The target is a DUF4326 domain-containing protein, possibly a single domain of it, with this sequence: MTAPQRIQRRRTKGWRMPEGAVYVGRPTRWGNPFALGSPSGLVREPAVDHPGHDWEYEGRISAAGMRHDYHHADGTFTVVNVRAMTAAESVECYRAYVSGGGWPIDWKPFSAPSLEEIRTKLRGRDLVCWCPLDQPCHADVLLELANGGDR

The starting design is a 72-residue minibinder: GPEWIAVEAKDFYADDGDDLTVEIRRDGDNIELKILDADDDEPDIIEIAAEDLSDFPYLDFGGRLYRLVPEQ

A model of the two together, with the target as the first chain:
């Protein structure tokens, strides 16, 4: 029995969803909500809520730009730059989002599947999305979480 | 059976010429998304368990990101 794999969905004639595989792209709940090119695909530099990190997820504003004011509860502010995230940064956000971890996010912008749901529904199954196999993809995080620990 | 309902899928970076038509229907416990691209001989169909739909309005197709927009 081979280990579960990430499979790239294709538009080529004759391509079919493999038996037993699960599509994990958007708009499924397995999809990565930190979408490149969307308002959910922004980061701020430097990290404010995670001191010591170069960047963190920007969930407060929807527009890139330099010299944004990050407002603190005490009325002070920190100046940050907001930019589009990279694919690797998107996957890091996704990892924290599904794992309940901290950096690079403080809170979940959408309803993440739980670790138990990931294990129950995805363990042992090949995962299909559109991402090229040589690029960072949230499906790699799902494979790790669904099949980890006892392999 | 269930009727197909057409919606637009708008590319975030392109004007109206690159948008997709997506037909959606419920078939039992599944939602079917039929993606209509004028350049394809056959539409791509994605089946999703209705309980597994996300709460964000994004669609991946062909490596591009789209926003699902209901037609008026």
């Amino acid at each position: 029995m081979t280990a579960p794999q990430r499979i790239q969905r294709r538009r080529t004639k004759g391509w079919r969803m493999p038996e037993g595989a699960v599509y994990v792209g958007r708009p499924t709940r397995w999809g990565n909500p930190f979408a490149l090119g969307s308002p959910s695909g922004l980061v701020r530099e430097p990290a404010v809520d995670h001191p010591g990190h170069d960047w963190e997820y920007e969930g407060r504003i929807s527009a890139a730009g330099m010299r944004h004011d990050y407002h603190h509860a005490d009325g002070t502010f920190t100046v940050v730059n907001v930019r589009a995230m990279t694919a690797a940064e998107s996957v890091e956000c996704y990892r924290a989002y599904v794992s309940g971890g901290g950096w690079p996010i403080d809170w979940k912008p959408f309803s993440a599947p739980s670790l138990e749901e990931i294990r129950t529904k995805l363990r042992g199954r090949d995962l299909v999305c559109w991402c090229p196999l040589d690029q960072p993809c949230h499906a790699d995080v799902l494979l790790e979480l669904a099949n980890g620990g006892d392999r | 059976g269930p009727e197909w309902i057409a919606v637009e899928a708008k590319d975030f970076y392109a004007d109206d010429g690159d948008d997709l038509t997506v037909e959606i229907r419920r078939d039992g416990d599944n939602i079917e998304l039929k993606i209509l691209d004028a350049d394809d001989d056959e539409p791509d169909i994605i089946e999703i368990a209705a309980e597994d739909l996300s709460d964000f309005p994004y669609l991946d197709f062909g490596g591009r990101l789209y926003r699902l927009v209901p037609e008026q």

The site is mostly loops. It combines basic target residues, including R9, R11, R26, R29 and the helical K121, with the rings of Y23, P27 and W130. All structures and outcomes here are computed rather than measured, so each effect reflects a predicted interface.

Trial 1 applies D55E, L59R and D60M to the starting design, the first incumbent. Binder D55 has no steady partner, L59 grazes target R26 and P27, and D60 holds R26 by a salt bridge, packing and hydrogen bonds while its backbone bonds to target W130. Relative to the incumbent, the mutations are predicted to strongly disfavor complex formation. No reliable pose emerges. Removing an acid and adding an arginine beside R26 probably spoils the charge match, though the effects are not separated.

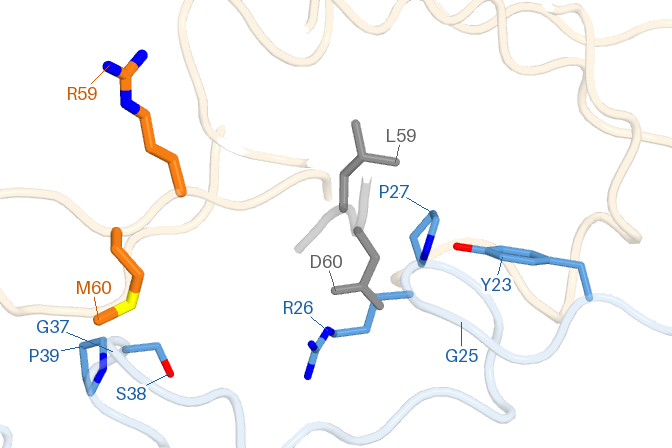
D60M and L59R near target R26 and P27, with old side chains gray, new ones orange and target residues blue. Here and below, any dashes link polar atoms that lie close in one sampled model; a bond that most other predictions lack is treated as absent in the text.

Trial 2 makes I45V in binder strand 4, where the backbone hydrogen-bonds to target R9. In its presence, predicted binding appears unaffected, and the incumbent stays. Valine keeps the bond, which presumably depends little on the extra carbon of isoleucine.

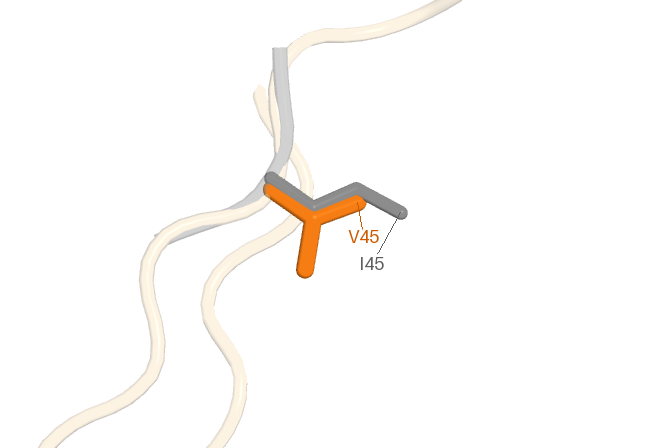
I45V, with no target residue near enough to be drawn.

Trial 3 pairs S54K with L65R. Binder loop residue S54 bonds backbone to backbone with target P27, and L65 in strand 6 rests against target R26. With both in place, modelled engagement is far worse than the incumbent's. The binder has no dependable placement, perhaps because added positive charge is repelled by this arginine-rich surface.

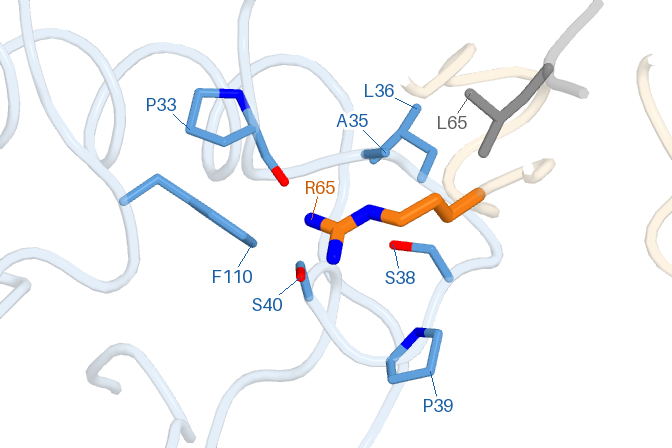
L65R with target P33, L36, S38, P39 and F110.

Trial 4 tests D52T. This binder loop aspartate forms a salt bridge with target K121 and meets target R29 through packing and a backbone hydrogen bond. The predicted binding outcome is a loss. Threonine retains only the packing, suggesting that the carboxylate both pairs with the lysine and helps position the loop.

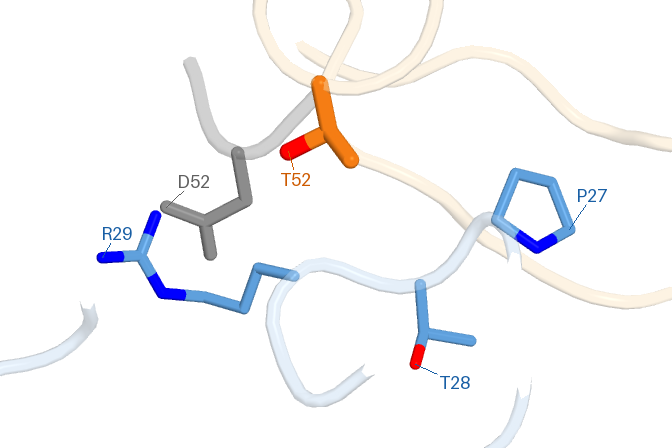
D52T beside target P27, T28 and R29.

Trial 5 combines L59I and D60E in strand 5, where the leucine skims target R26 and P27 and the aspartate bonds to R26 and W130. If the binder takes these on, its engagement is expected to be impaired. I59 remains peripheral. E60 keeps the salt bridge and adds packing on W130, but loses the backbone-to-backbone bond with R26. The longer acid may push the strand out of alignment, although L59I could contribute.

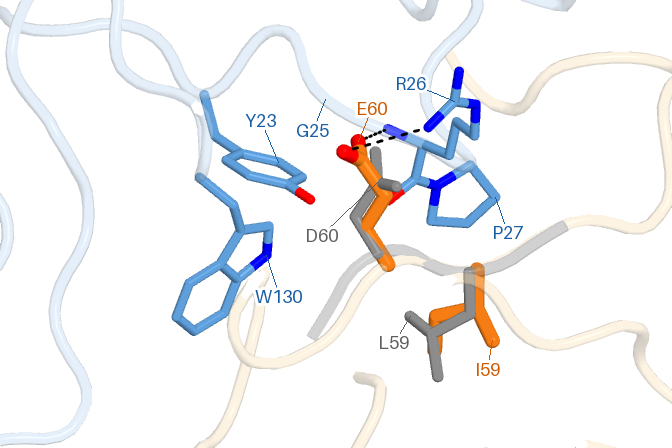
D60E and L59I near target R26, P27 and W130.

Trial 6 makes E51D, shortening a binder loop residue that salt-bridges to target K121. The mutation seems to leave predicted complex formation unaffected and is not carried forward. D51 only brushes target R29 and K121. The bridge appears dispensable, possibly because binder D52 also pairs with that lysine.

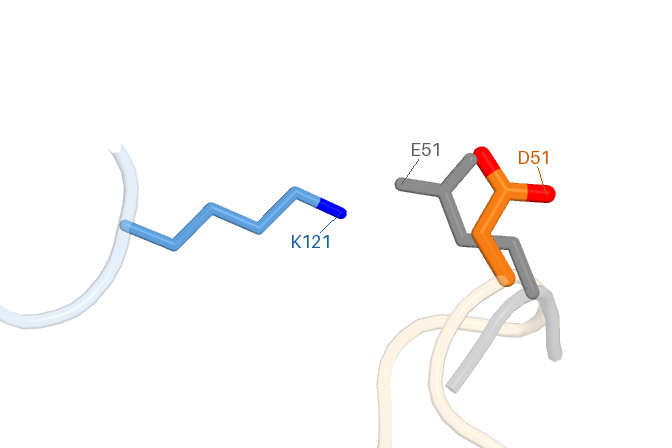
E51D beside target K121.

Trial 7 introduces L33F, D55L and F61G. Binder L33 in strand 3 lies against target P27, D55 lacks a steady contact, and F61 in strand 5 sits against target R11 and W130. In their presence, computed binding appears greatly diminished. No trustworthy pose results. Losing the ring at 61 is a plausible cause, as is crowding at P27.

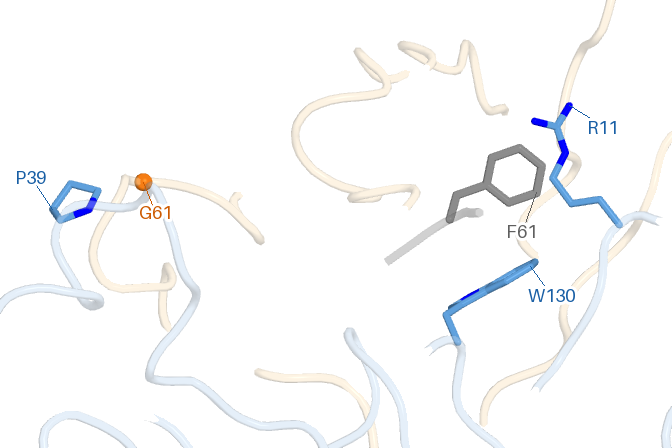
F61G with target R11, P39 and W130.

Trial 8 makes E51L and L53M in one binder loop, where the old residues pair with target K121 and lean on target P27, respectively. With these in place, the target is predicted to be engaged far worse. The complex has no clear arrangement. Since E51D gives up the bridge without cost, the likelier causes are lost negative charge, an exposed leucine or a poorer fit of methionine on P27.

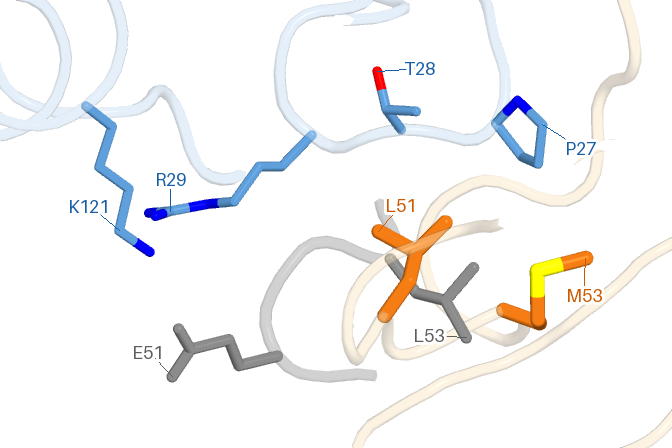
E51L and L53M near target P27, R29 and K121.

Trial 9 brings F56V, L59Q and F61I. Binder F56 lightly touches target P33 and Y97, L59 grazes R26 and P27, and F61 packs against R11 and W130. Against the incumbent, the computed binding outcome is a loss. The pose moves: V56 brushes target S111, while Q59 and I61 have no steady contacts. Binder I35 reaches W130, but F12, Y13 and D40 lose contacts. Isoleucine probably cannot replace the flat ring, though the other mutations may matter too.

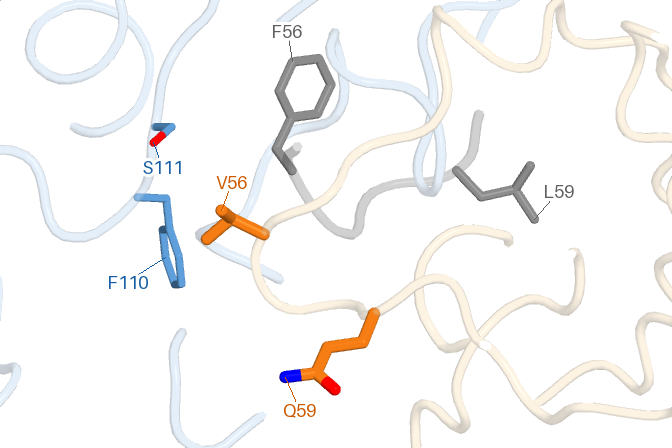
F56V and L59Q with target F110 and S111.

Trial 10 makes F61E alone, replacing the ring that lies on target R11 and W130. With this mutation, predicted engagement is impaired. E61 finds no steady partner, even the arginine. The binder shifts so that its Y13 meets W130 and its D40 loses the bridge to R11. This position seems to need aromatic surface more than complementary charge.

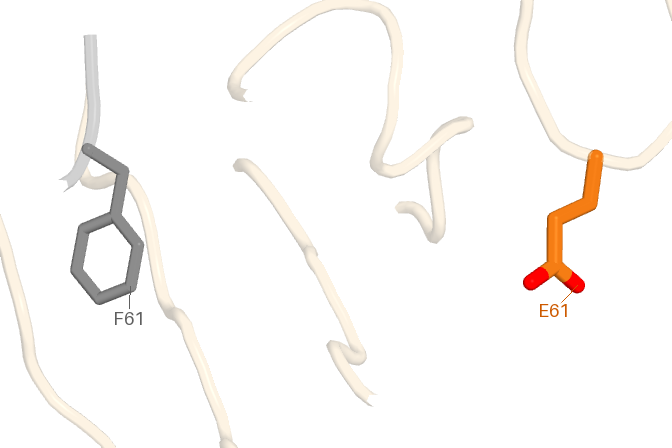
F61E, with no target residue within drawing range.

Trial 11 combines D37E, F56N and D60F. Binder loop residue D37 salt-bridges to target R11, F56 skims P33 and Y97, and D60 bonds to R26 and W130. The set is predicted to strongly disfavor complex formation. There is no reliable pose to inspect. Loss of the acid facing R26 is a suspect, as in trial 1, but is again not isolated.

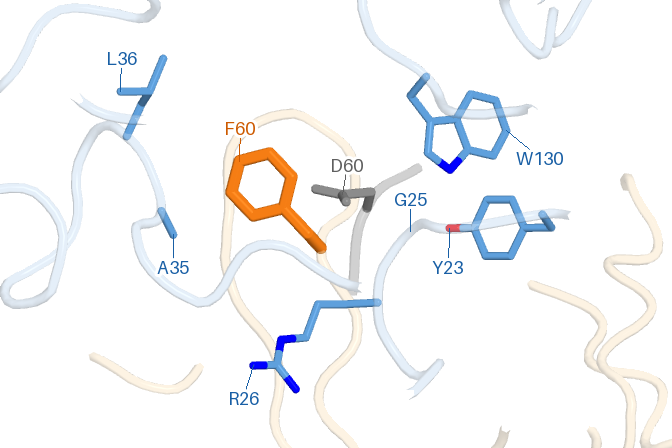
D60F among target Y23, R26 and W130.

Trial 12 makes F61Y, adding a hydroxyl to the ring against target R11 and W130. In its presence, predicted binding appears enhanced, and this design becomes the incumbent. Y61 keeps the packing and adds a hydrogen bond to R11. Tyrosine likely succeeds by offering a polar partner while preserving the aromatic face that glycine, isoleucine and glutamate lack.

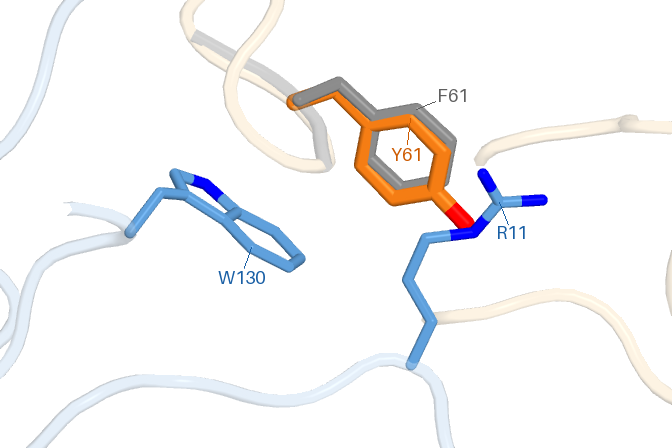
F61Y beside target R11 and W130.

Trial 13 pairs F12W with D60Y. In the incumbent, loop residue F12 rests on target S38 and P39, while D60 grips R26 and makes backbone bonds to Y23 and W130. With both in place, modelled engagement is far worse. The binder cannot be placed with confidence. Tyrosine cannot supply the salt bridge, and the bulkier tryptophan may also interfere.

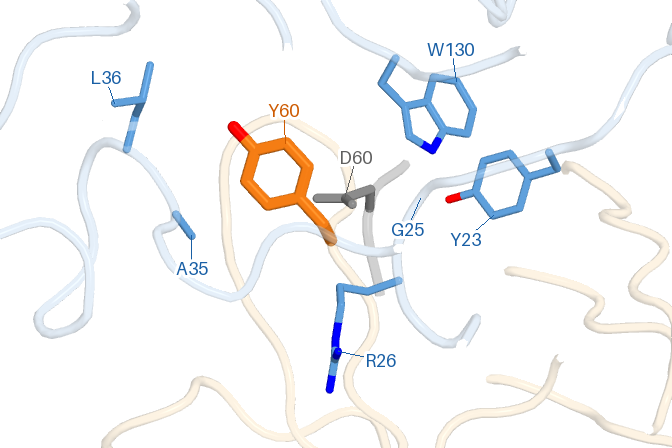
D60Y among target Y23, R26 and W130.

Trial 14 makes F56M and L65T. Binder F56 now lies against target F110, and L65 against target R26. The predicted binding outcome is a gain, and both mutations enter the incumbent. M56 contacts R26 as well as F110, and T65 hydrogen-bonds to R26. Either the flexible methionine or the new hydroxyl could be responsible for accommodating that arginine better.

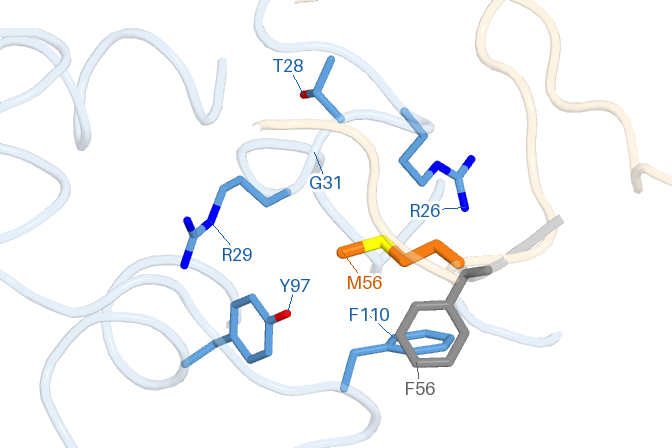
F56M near target R26, Y97 and F110.

Trial 15 introduces D44V, M56F and Y58L. Binder D44 in strand 4 salt-bridges to target R9, M56 touches R26 and F110, and Y58 in strand 5 packs against R26. If the binder takes these on, engagement is expected to be enhanced, so this becomes the incumbent. V44 packs against target R11, L58 stays on R26, and the restored F56 has no steady contact. Binder D40 bridges to R11, E42 reaches target K13 and Y13 meets target P39, while F12 lets go and Y13 loses a bond to target L36. Closer seating around R11 may explain the gain, but no single mutation can be credited.

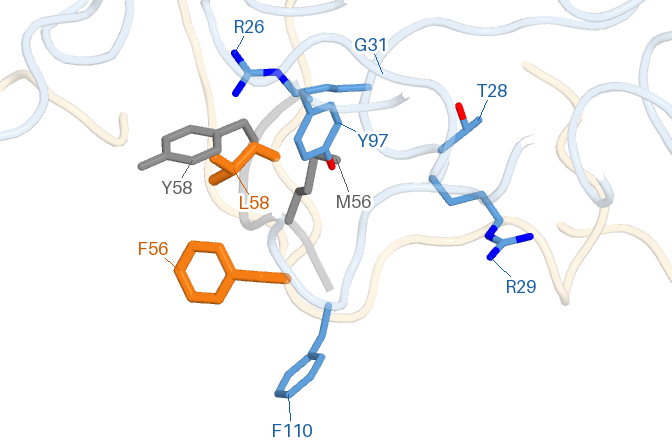
M56F and Y58L near target R26, T28 and F110.

Trial 16 combines F12I and G62P, both in binder loops. F12 now has no steady partner, and G62 only grazes target R11. Relative to the incumbent, the pair is predicted to disfavor complex formation. I12 meets target S38, and P62 packs against R11 and W130. Among other rearrangements, binder Y13 trades target P39 for G37, and L68 leaves target P27. With contacts gained as well as lost, they do not readily explain the result.

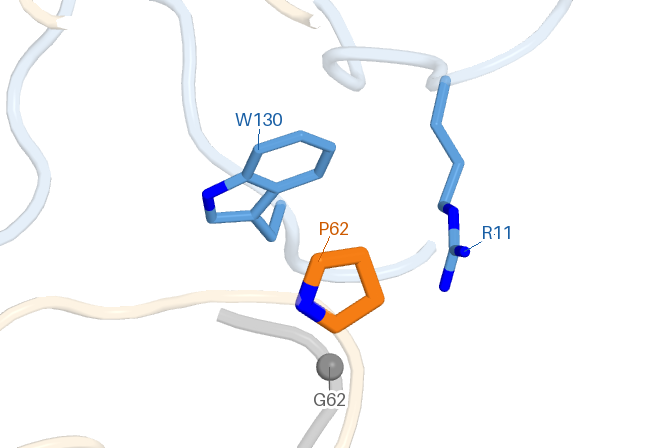
G62P beside target R11 and W130.

Trial 17 makes G62P alone, at the glycine that follows binder Y61 and brushes target R11. In its presence, computed binding appears greatly diminished. The pose shifts, leaving P62 just touching target P39. Binder L33 moves from target P27 to Y23, L20 and I35 meet W130, and Y13 leaves S38 and P39. Both proline variants fare badly, suggesting that the loop needs glycine's backbone freedom. Why F12I softens the damage is unclear.

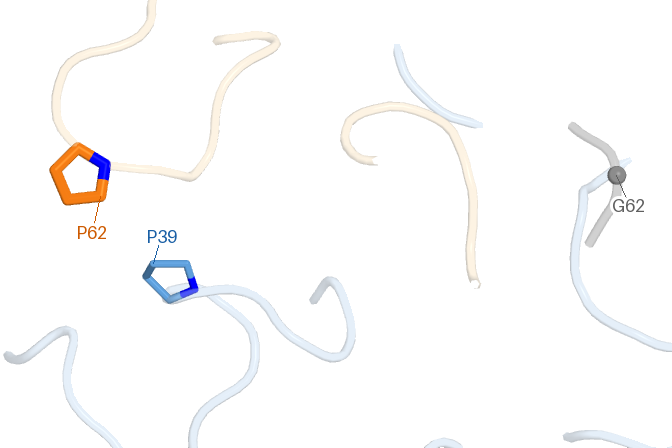
G62P with target P39.

The best design comes from trial 15 and carries D44V, Y58L, F61Y and L65T. It has a confidently modelled interface and is predicted to bind far better than the start.

Its sequence is: GPEWIAVEAKDFYADDGDDLTVEIRRDGDNIELKILDADDDEPVIIEIAAEDLSDFPLLDYGGRTYRLVPEQ

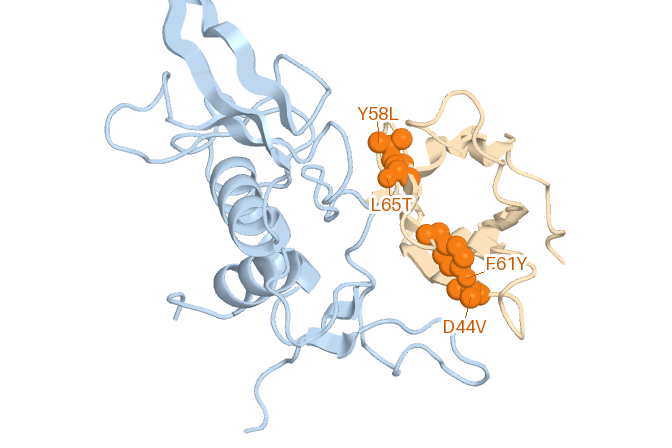
The final complex, with the target pale blue, the binder pale orange and side chains that differ from the start as orange spheres.

The predictions favor an acidic binder with nonpolar patches fitted to the target's rings and arginine side chains. They favor aspartate at binder position 60 for target R26, aspartate at 52 for K121 and the R29 backbone, and tyrosine at 61 for R11 and W130. Binder D37, D40 and E42 add salt bridges to target R11 or R16. Hydrophobic L33, I48, L53 and L68 gather around target P27, and I46 covers Y23. Valine at 44, leucine at 58 and threonine at 65 are supported only in combination, while 45 and 51 tolerate conservative swaps.

The predictions disfavor losing the ring at 61, threonine at 52 and proline at 62. On the less direct evidence of combined mutations, they also disfavor replacing D60, even with glutamate, making the loop at 51 more hydrophobic, and adding positive charge near target R26 and P27.